Substitutions in a minibinder against a YdeI/OmpD-associated protein

The target is a Jiangellaceae protein annotated as bacteriocin-protection, YdeI or OmpD-associated: MATAEFEALLIDDDGPGCGFALPFDPKAAYGKARAPVLVSVNGTPPFRTTVAVYGGAGWIGLRKAQRADLGVDVGDTVHVAIEPDDQPRVVDVPRELSAALAADPAALRAYESMSFSHRKRYADWIAEGRKQQTRDERAAKAVRMITDGDRTP

The starting design is an 89-residue minibinder: SLLAIDVVFQRNGNLVITLEDVEIIVEADPGQRVRFRVPDPDSDDDVDIVITFGERTVRVVIRFAGQRFDRILRRGEPVRVYFRRRPRR

In silico complex, binder last:
């Protein structure tokens, strides 16, 4: 599988938000337009993501927290290295959610049967809580929602 | 054995490079540079490709197994290049 390196301008676009376009067709190169990839920006350790498709081009979005950690913003030119990611994707489950699921085996089984995307939505929603009480409350609510069959918070 | 690589700078501005079953389709602005490293499944060597876009031309540099191809292409100028593979170790 091909590894690509290039310079890219970070732009903020109405549709996909802040990120950069791929200068090559990911479907041709990887066999799949929405390909899972490892991306390194400015030589930092790579992060996992999935190529988005916008306006007929492959796109890599950078979240605000990622941009802050990298010290980059809209209008900056960055060095990109990208390669296919064939490793299993893993959700970083917050400790509050892990603890709540450990106490409820049925909820744990339901959560683990969800897609990566749905599991990540719950995990991220809980982690967004600034205060410990908020994260605890969200974890408890998440277990109830998961048990009820809700795929998103 | 031989590795064949097809390169064409299309009239629509896309650079297409085909090697084995891998197709690389690149569209970039003048002044931009894109590098690819493509493993060769039939040897222990990688194909290293550096593409530099100009206003009306593209420079394509391909390195493989100690061999080098370096051309400036105009649109509509197809090229086929052959490299020799080294034996596996």
């Amino acid at each position: 599988m091909a590894t690509a390196e290039f310079e890219a301008l970070l732009i903020d676009d109405d549709g996909p938000g802040c990120g950069f376009a791929l200068p090559f067709d990911p479907k041709a190169a990887y066999g799949k337009a929405r390909a899972p990839v490892l991306v390194s920006v400015n030589g930092t350790p790579p992060f996992r993501t999935t190529v988005a498709v916008y306006g007929g081009a492959g796109w890599i979005g950078l979240r605000k927290a990622q941009r802050a950690d990298l010290g980059v913003d809209v209008g900056d030119t960055v060095h990109v290295a990208i390669e296919p990611d064939d490793q299993p994707r893993v959700v970083d489950v917050p400790r509050e959610l892990s603890a709540a699921l450990a106490a409820d085996p049925a909820a744990l089984r339901a959560y683990e049967s969800m897609s990566f995307s749905h599991r990540k939505r719950y995990a991220d929603w809980i982690a967004e809580g600034r205060k410990q009480q908020t994260r605890d409350e969200r974890a408890a609510k998440a277990v109830r929602m998961i048990t009820d069959g809700d795929r998103t918070p | 054995s031989l590795l064949a690589i097809d390169v064409v700078f299309q009239r629509n501005g896309n650079l297409v490079i085909t090697l084995e079953d891998v197709e690389i389709i690149v569209e970039a602005d003048p002044g931009q540079r894109v590098r690819f490293r493509v493993p060769d499944p039939d040897s222990d060597d990688d194909v290293d490709i550096v593409i530099t876009f100009g206003e009306r031309t593209v420079r394509v540099v391909i390195r493989f197994a100690g061999q080098r191809f370096d051309r400036i292409l105009r649109r509509g100028e197809p090229v086929r290049v052959y490299f020799r593979r080294r034996p596996r170790r």

The site comprises the target's N-terminus and the strand from Thr3 to Glu7, the loop from Leu22 to Asp25, and helical Ala28 and Ala29. At the start, binder strand 4 pairs with that target strand, while binder strand 3 follows the loop toward the helix.

All structures and binding outcomes here are predicted, not measured. Each trial alters the incumbent, the best design so far.

Problem 1. State whether V34R, F36V and R37H together are predicted to be favourable or unfavourable for binding.

Solution. Very unfavourable, so the start remains the incumbent. On binder strand 4, Val34 rests against target Phe6 and Pro23, Phe36 against target Ala4 and Phe24, and Arg37 shares a backbone hydrogen bond with target Thr3. The variant cannot be placed reliably. Adding charge and removing bulk at a nonpolar patch may both hurt, but no single substitution can be blamed.

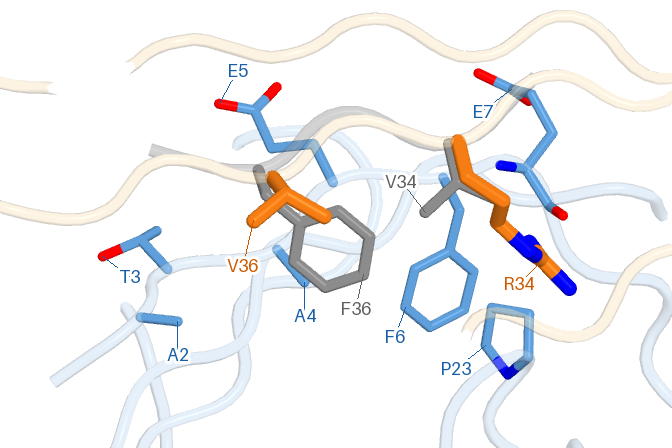
V34R and F36V, overlaid on the earlier pose near target Ala4, Phe6 and Pro23, with old side chains gray, new ones orange and target residues blue. Each close-up shows one of several predicted models, with close polar atoms joined by dashes; only those that persist from model to model count as bonds in the text.

Problem 2. Claim: the R33K variant is a better predicted binder than the incumbent. Agree or disagree?

Solution. Disagree; it is about equal and is not kept. Binder Arg33, on strand 4, only grazes target Glu5, Phe6 and Glu7, and lysine still brushes Glu5 and Phe6. Exchanging positive side chains at this margin appears to matter little.

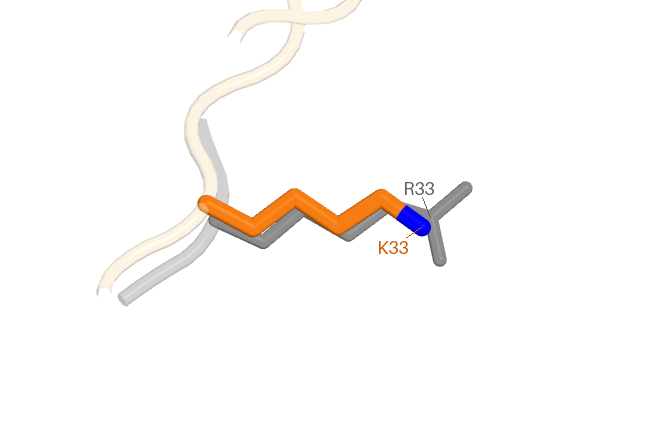
R33K, with no target residue close enough to be drawn.

Problem 3. Is the E23R variant expected to be a stronger binder than the incumbent?

Solution. No, much weaker, and it is dropped. Binder Glu23, on strand 3, lies just within reach of target Ala28 and Ala29. With arginine, no dependable pose emerges. A long positive side chain may fit poorly beside this helix, though such light contacts do not explain so large a loss.

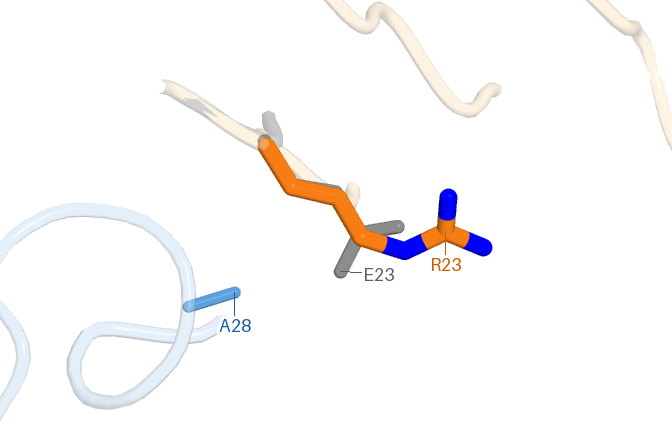
E23R, overlaid on the earlier pose beside target Ala28.

Problem 4. Does the E27F substitution tend to improve or spoil modelled binding?

Solution. It improves it greatly, and the variant becomes the incumbent. Binder Glu27, on strand 3, makes a backbone hydrogen bond with target Pro23. Phenylalanine keeps that bond and also packs against target Pro23, Phe24 and Asp25, while binder Glu23 settles onto target Ala28. The ring probably buries loop surface that glutamate leaves exposed, and removing a negative charge near Asp25 may also help.

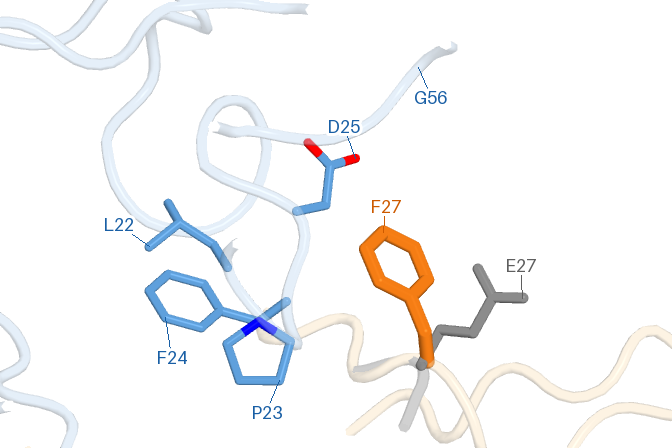
E27F near target Pro23, Phe24 and Asp25, with the old binder overlaid on the new pose.

Problem 5. State whether V26R is favourable or unfavourable for predicted binding.

Solution. Strongly unfavourable, so valine stays. Binder Val26, on strand 3, makes only glancing contact with target Pro23 and Phe24, yet the arginine variant has no convincing placement. There may be too little room for a large charged group where the backbones meet.

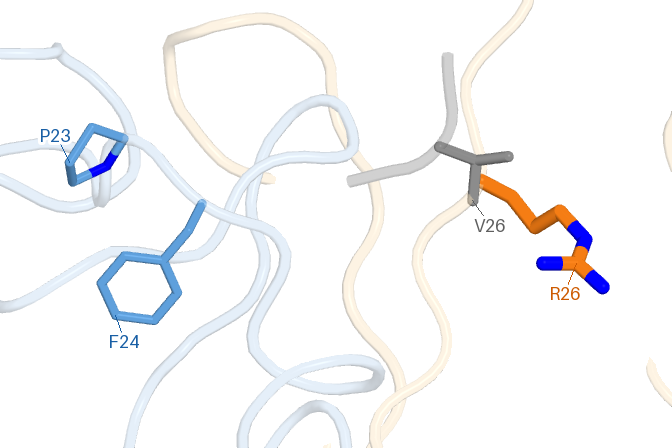
V26R beside target Pro23 and Phe24.

Problem 6. Claim: R88K gives better computed binding than the incumbent. Agree or disagree?

Solution. Disagree; the two are about level, and the incumbent stands. Neither arginine nor lysine at this binder loop position holds a lasting contact with the target, and the charge is unchanged.

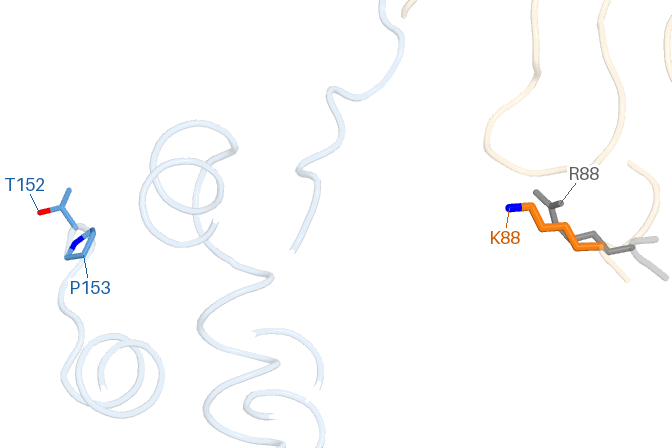
R88K, shown with target Thr152 and Pro153.

Problem 7. Is the I25P variant predicted to bind more strongly than the incumbent?

Solution. No, far more weakly, and it is discarded. Binder Ile25, on strand 3, bonds to the backbone of target Asp25 and lies against Asp25 and Ala28. With proline, the pose becomes uncertain. Proline lacks an amide hydrogen and restricts the backbone, so it probably disrupts this pairing.

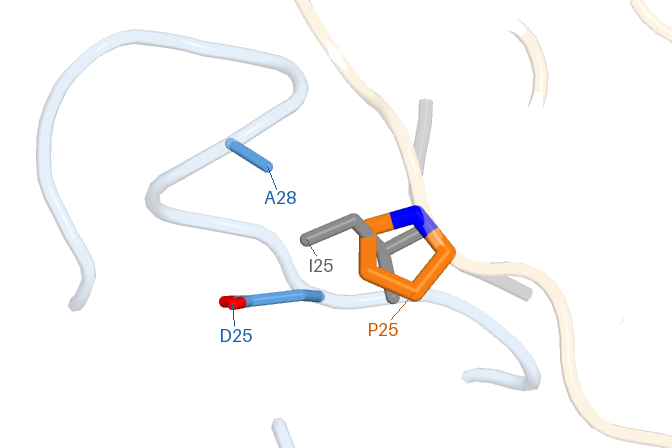
I25P beside target Asp25 and Ala28.

Problem 8. Would R35P be expected to improve or spoil binding to the target?

Solution. It is expected to spoil it badly, so arginine stays. Binder Arg35, on strand 4, pairs through its backbone with target Glu5, and the proline variant finds no reliable position. Proline likely breaks the strand pairing: a residue that binds through its backbone is still not free to be anything.

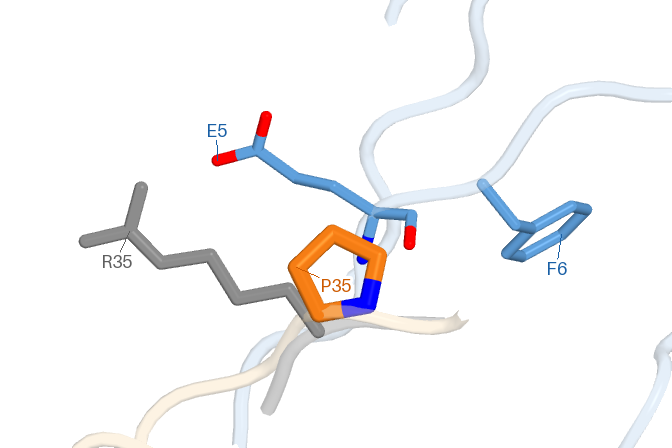
R35P, overlaid on the earlier pose beside target Glu5 and Phe6.

Problem 9. State whether E20P is favourable or unfavourable for modelled binding.

Solution. Favourable, and it joins E27F in the incumbent. This binder loop position has no stable target contact before or after, and binder Glu23 loses its packing against target Ala28, so the contacts do not explain the gain. Proline may stiffen the loop in a useful shape.

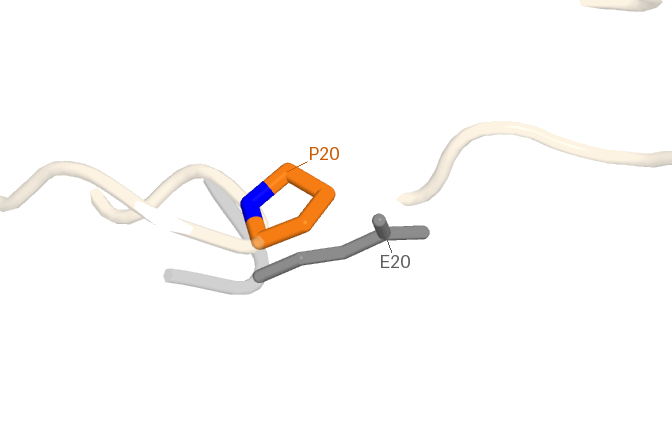
E20P, with no target residue near enough to show.

Problem 10. Claim: the V34E variant is predicted to bind better than the incumbent. Agree or disagree?

Solution. Disagree; it is predicted to bind far worse and is set aside. Binder Val34, on strand 4, sits against the nonpolar rings of target Phe6 and Pro23. Glutamate leaves no trustworthy pose, plausibly because burying a charge there is costly. The arginine in trial 1 fits that reading, although it comes with other changes.

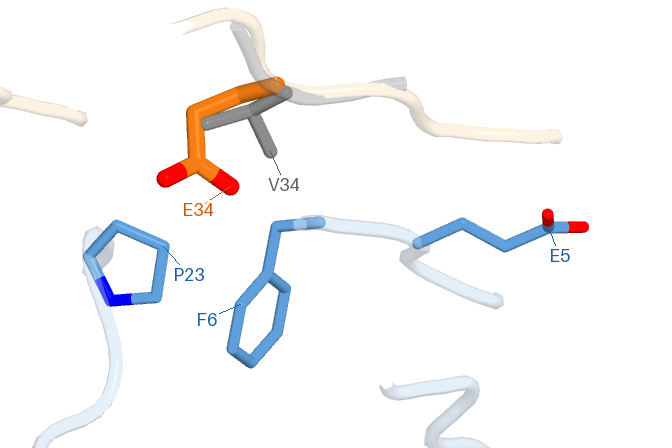
V34E, overlaid on the earlier pose near target Glu5, Phe6 and Pro23.

Problem 11. Is the variant with R35K, F36M and R37P a stronger predicted binder than the incumbent?

Solution. No, much weaker, and the incumbent holds. On binder strand 4, Met36 keeps phenylalanine's contacts with target Ala4 and Phe24, but Lys35 and Pro37 lose the backbone bonds to target Glu5 and Thr3. The pose shifts, parting binder Val34 from target Phe6 and binder Val38 from target Ala2. Proline in a paired strand is a natural suspect, but this trial does not isolate it.

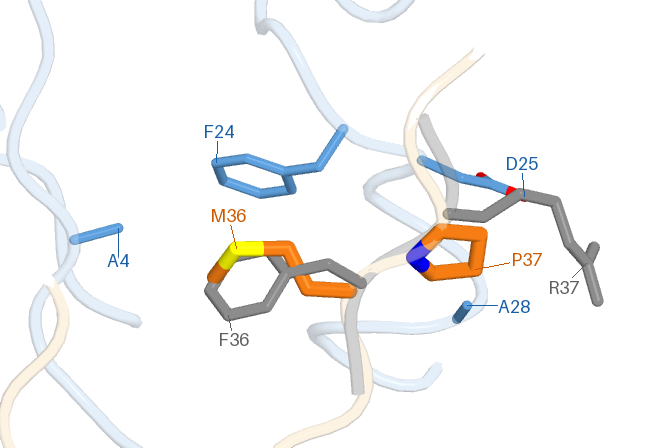
F36M and R37P with target Ala4, Phe24, Asp25 and Ala28, the old binder overlaid on the new pose.

Problem 12. Does I25F tend to improve or spoil computed binding?

Solution. It spoils it severely and is not kept. On binder strand 3, Phe25 retains isoleucine's backbone bond with target Asp25 and its contact with Ala28. It adds packing against Asp25, and binder Glu23 gains a backbone bond with target Ala28. These contacts do not account for the loss, though the larger ring may strain the fit.

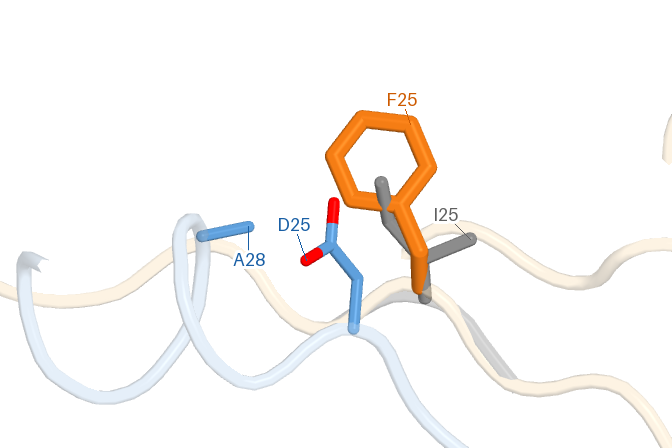
I25F beside target Asp25 and Ala28, with the old binder overlaid on the new pose.

Problem 13. State whether V47I is predicted to be favourable or unfavourable for binding.

Solution. Neither; it looks neutral, and valine stays. This position on binder strand 5 has no persistent target contact with either residue, and the fold seems to accommodate the extra carbon.

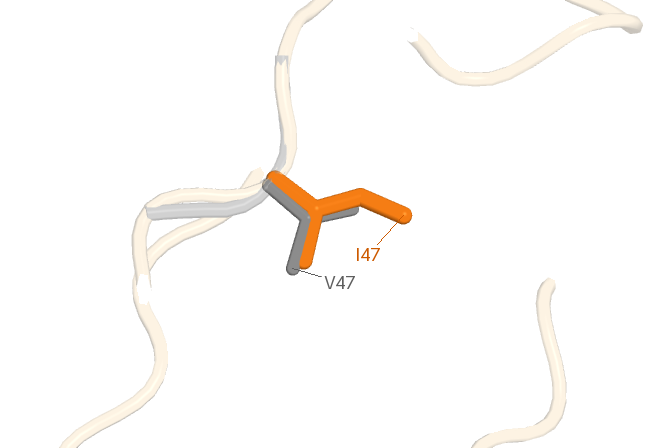
V47I, with no target residue within drawing range.

Problem 14. Claim: V34I improves on the incumbent's modelled binding. Agree or disagree?

Solution. Disagree; it is about equal and is not carried forward. Isoleucine on binder strand 4 meets target Phe6 and Pro23 as valine does. Binder Gln32 gains a hydrogen bond to the backbone of target Glu7, while binder Val38 loses touch with target Ala2. The patch appears to accept either branched nonpolar side chain.

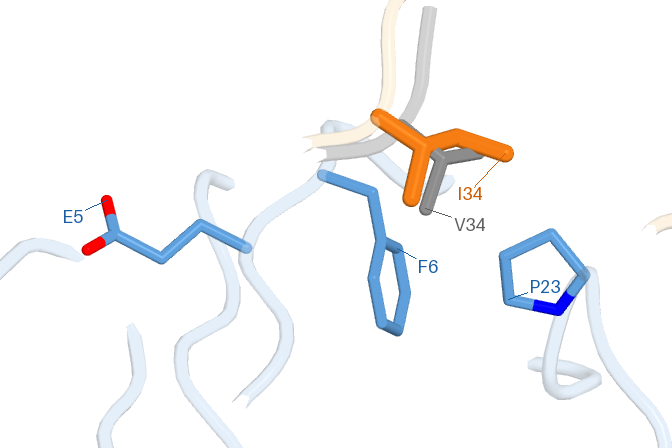
V34I near target Glu5, Phe6 and Pro23.

Problem 15. Is the variant with E23T, D42L and Y82R expected to bind more strongly than the incumbent?

Solution. Yes, and it becomes the incumbent. On binder strand 3, Thr23 keeps the backbone bond that Glu23 by now makes with target Ala29 and adds packing against target Ala28. Binder Val38 loses contact with target Ala2. Binder positions 42, in a loop, and 82, on strand 8, have no consistent target contact before or after. Compact threonine may suit the small alanines, but the credit belongs to the three substitutions together.

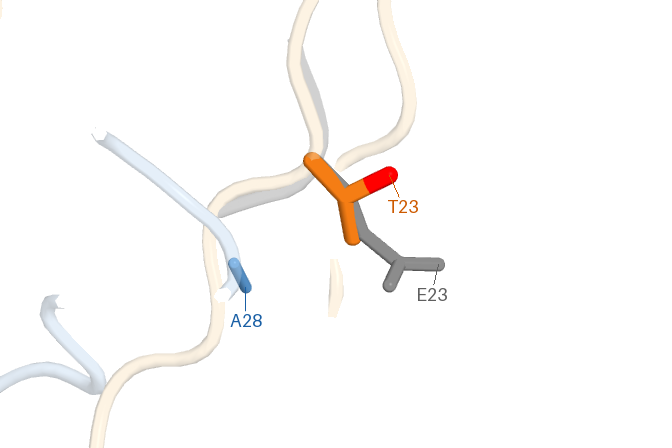
E23T beside target Ala28.

Problem 16. Does V26T tend to improve or spoil predicted binding?

Solution. It seems to do neither, so valine stays. Where binder Val26 skims target Pro23 and Phe24, threonine makes a hydrogen bond to the Pro23 backbone, but its strand 3 neighbour Phe27 loses contact with target Asp25. These changes may cancel. Unlike arginine, threonine is close to valine in size, which may explain why it is tolerated.

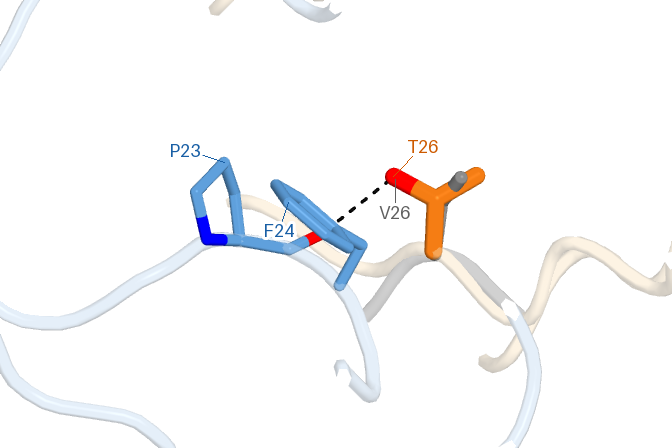
V26T beside target Pro23 and Phe24.

The best design comes from trial 15 and carries E20P, E23T, E27F, D42L and Y82R. It has a confidently modelled interface and is predicted to bind far better than the start.

Its sequence is: SLLAIDVVFQRNGNLVITLPDVTIIVFADPGQRVRFRVPDPLSDDDVDIVITFGERTVRVVIRFAGQRFDRILRRGEPVRVRFRRRPRR

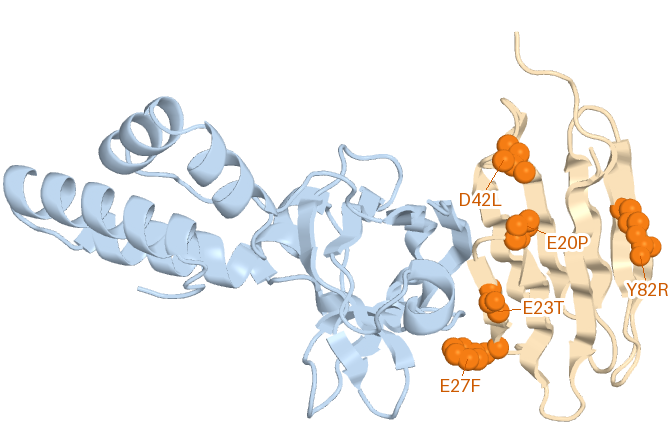
The final complex, with the target pale blue, the binder pale orange and side chains that differ from the start as orange spheres.

The predictions favour a binder that holds this target through the backbones of two strands. Binder Thr23, Ile25 and Phe27 bond to target Ala29, Asp25 and Pro23, respectively, and binder Arg35 and Arg37 to target Glu5 and Thr3. At the edges, binder Val22 covers target Ala29 and binder Pro39 meets target Met1.

Among binder side chains, they favour an aromatic ring at 27, isoleucine over phenylalanine at 25, valine or isoleucine at 34, and something valine-sized at 26. Compact Thr23 and nonpolar Phe36 also fit, although neither is tested in isolation. They disfavour arginine at 23 or 26, charge at 34, and proline at the paired strand positions, even though proline helps in the loop at 20.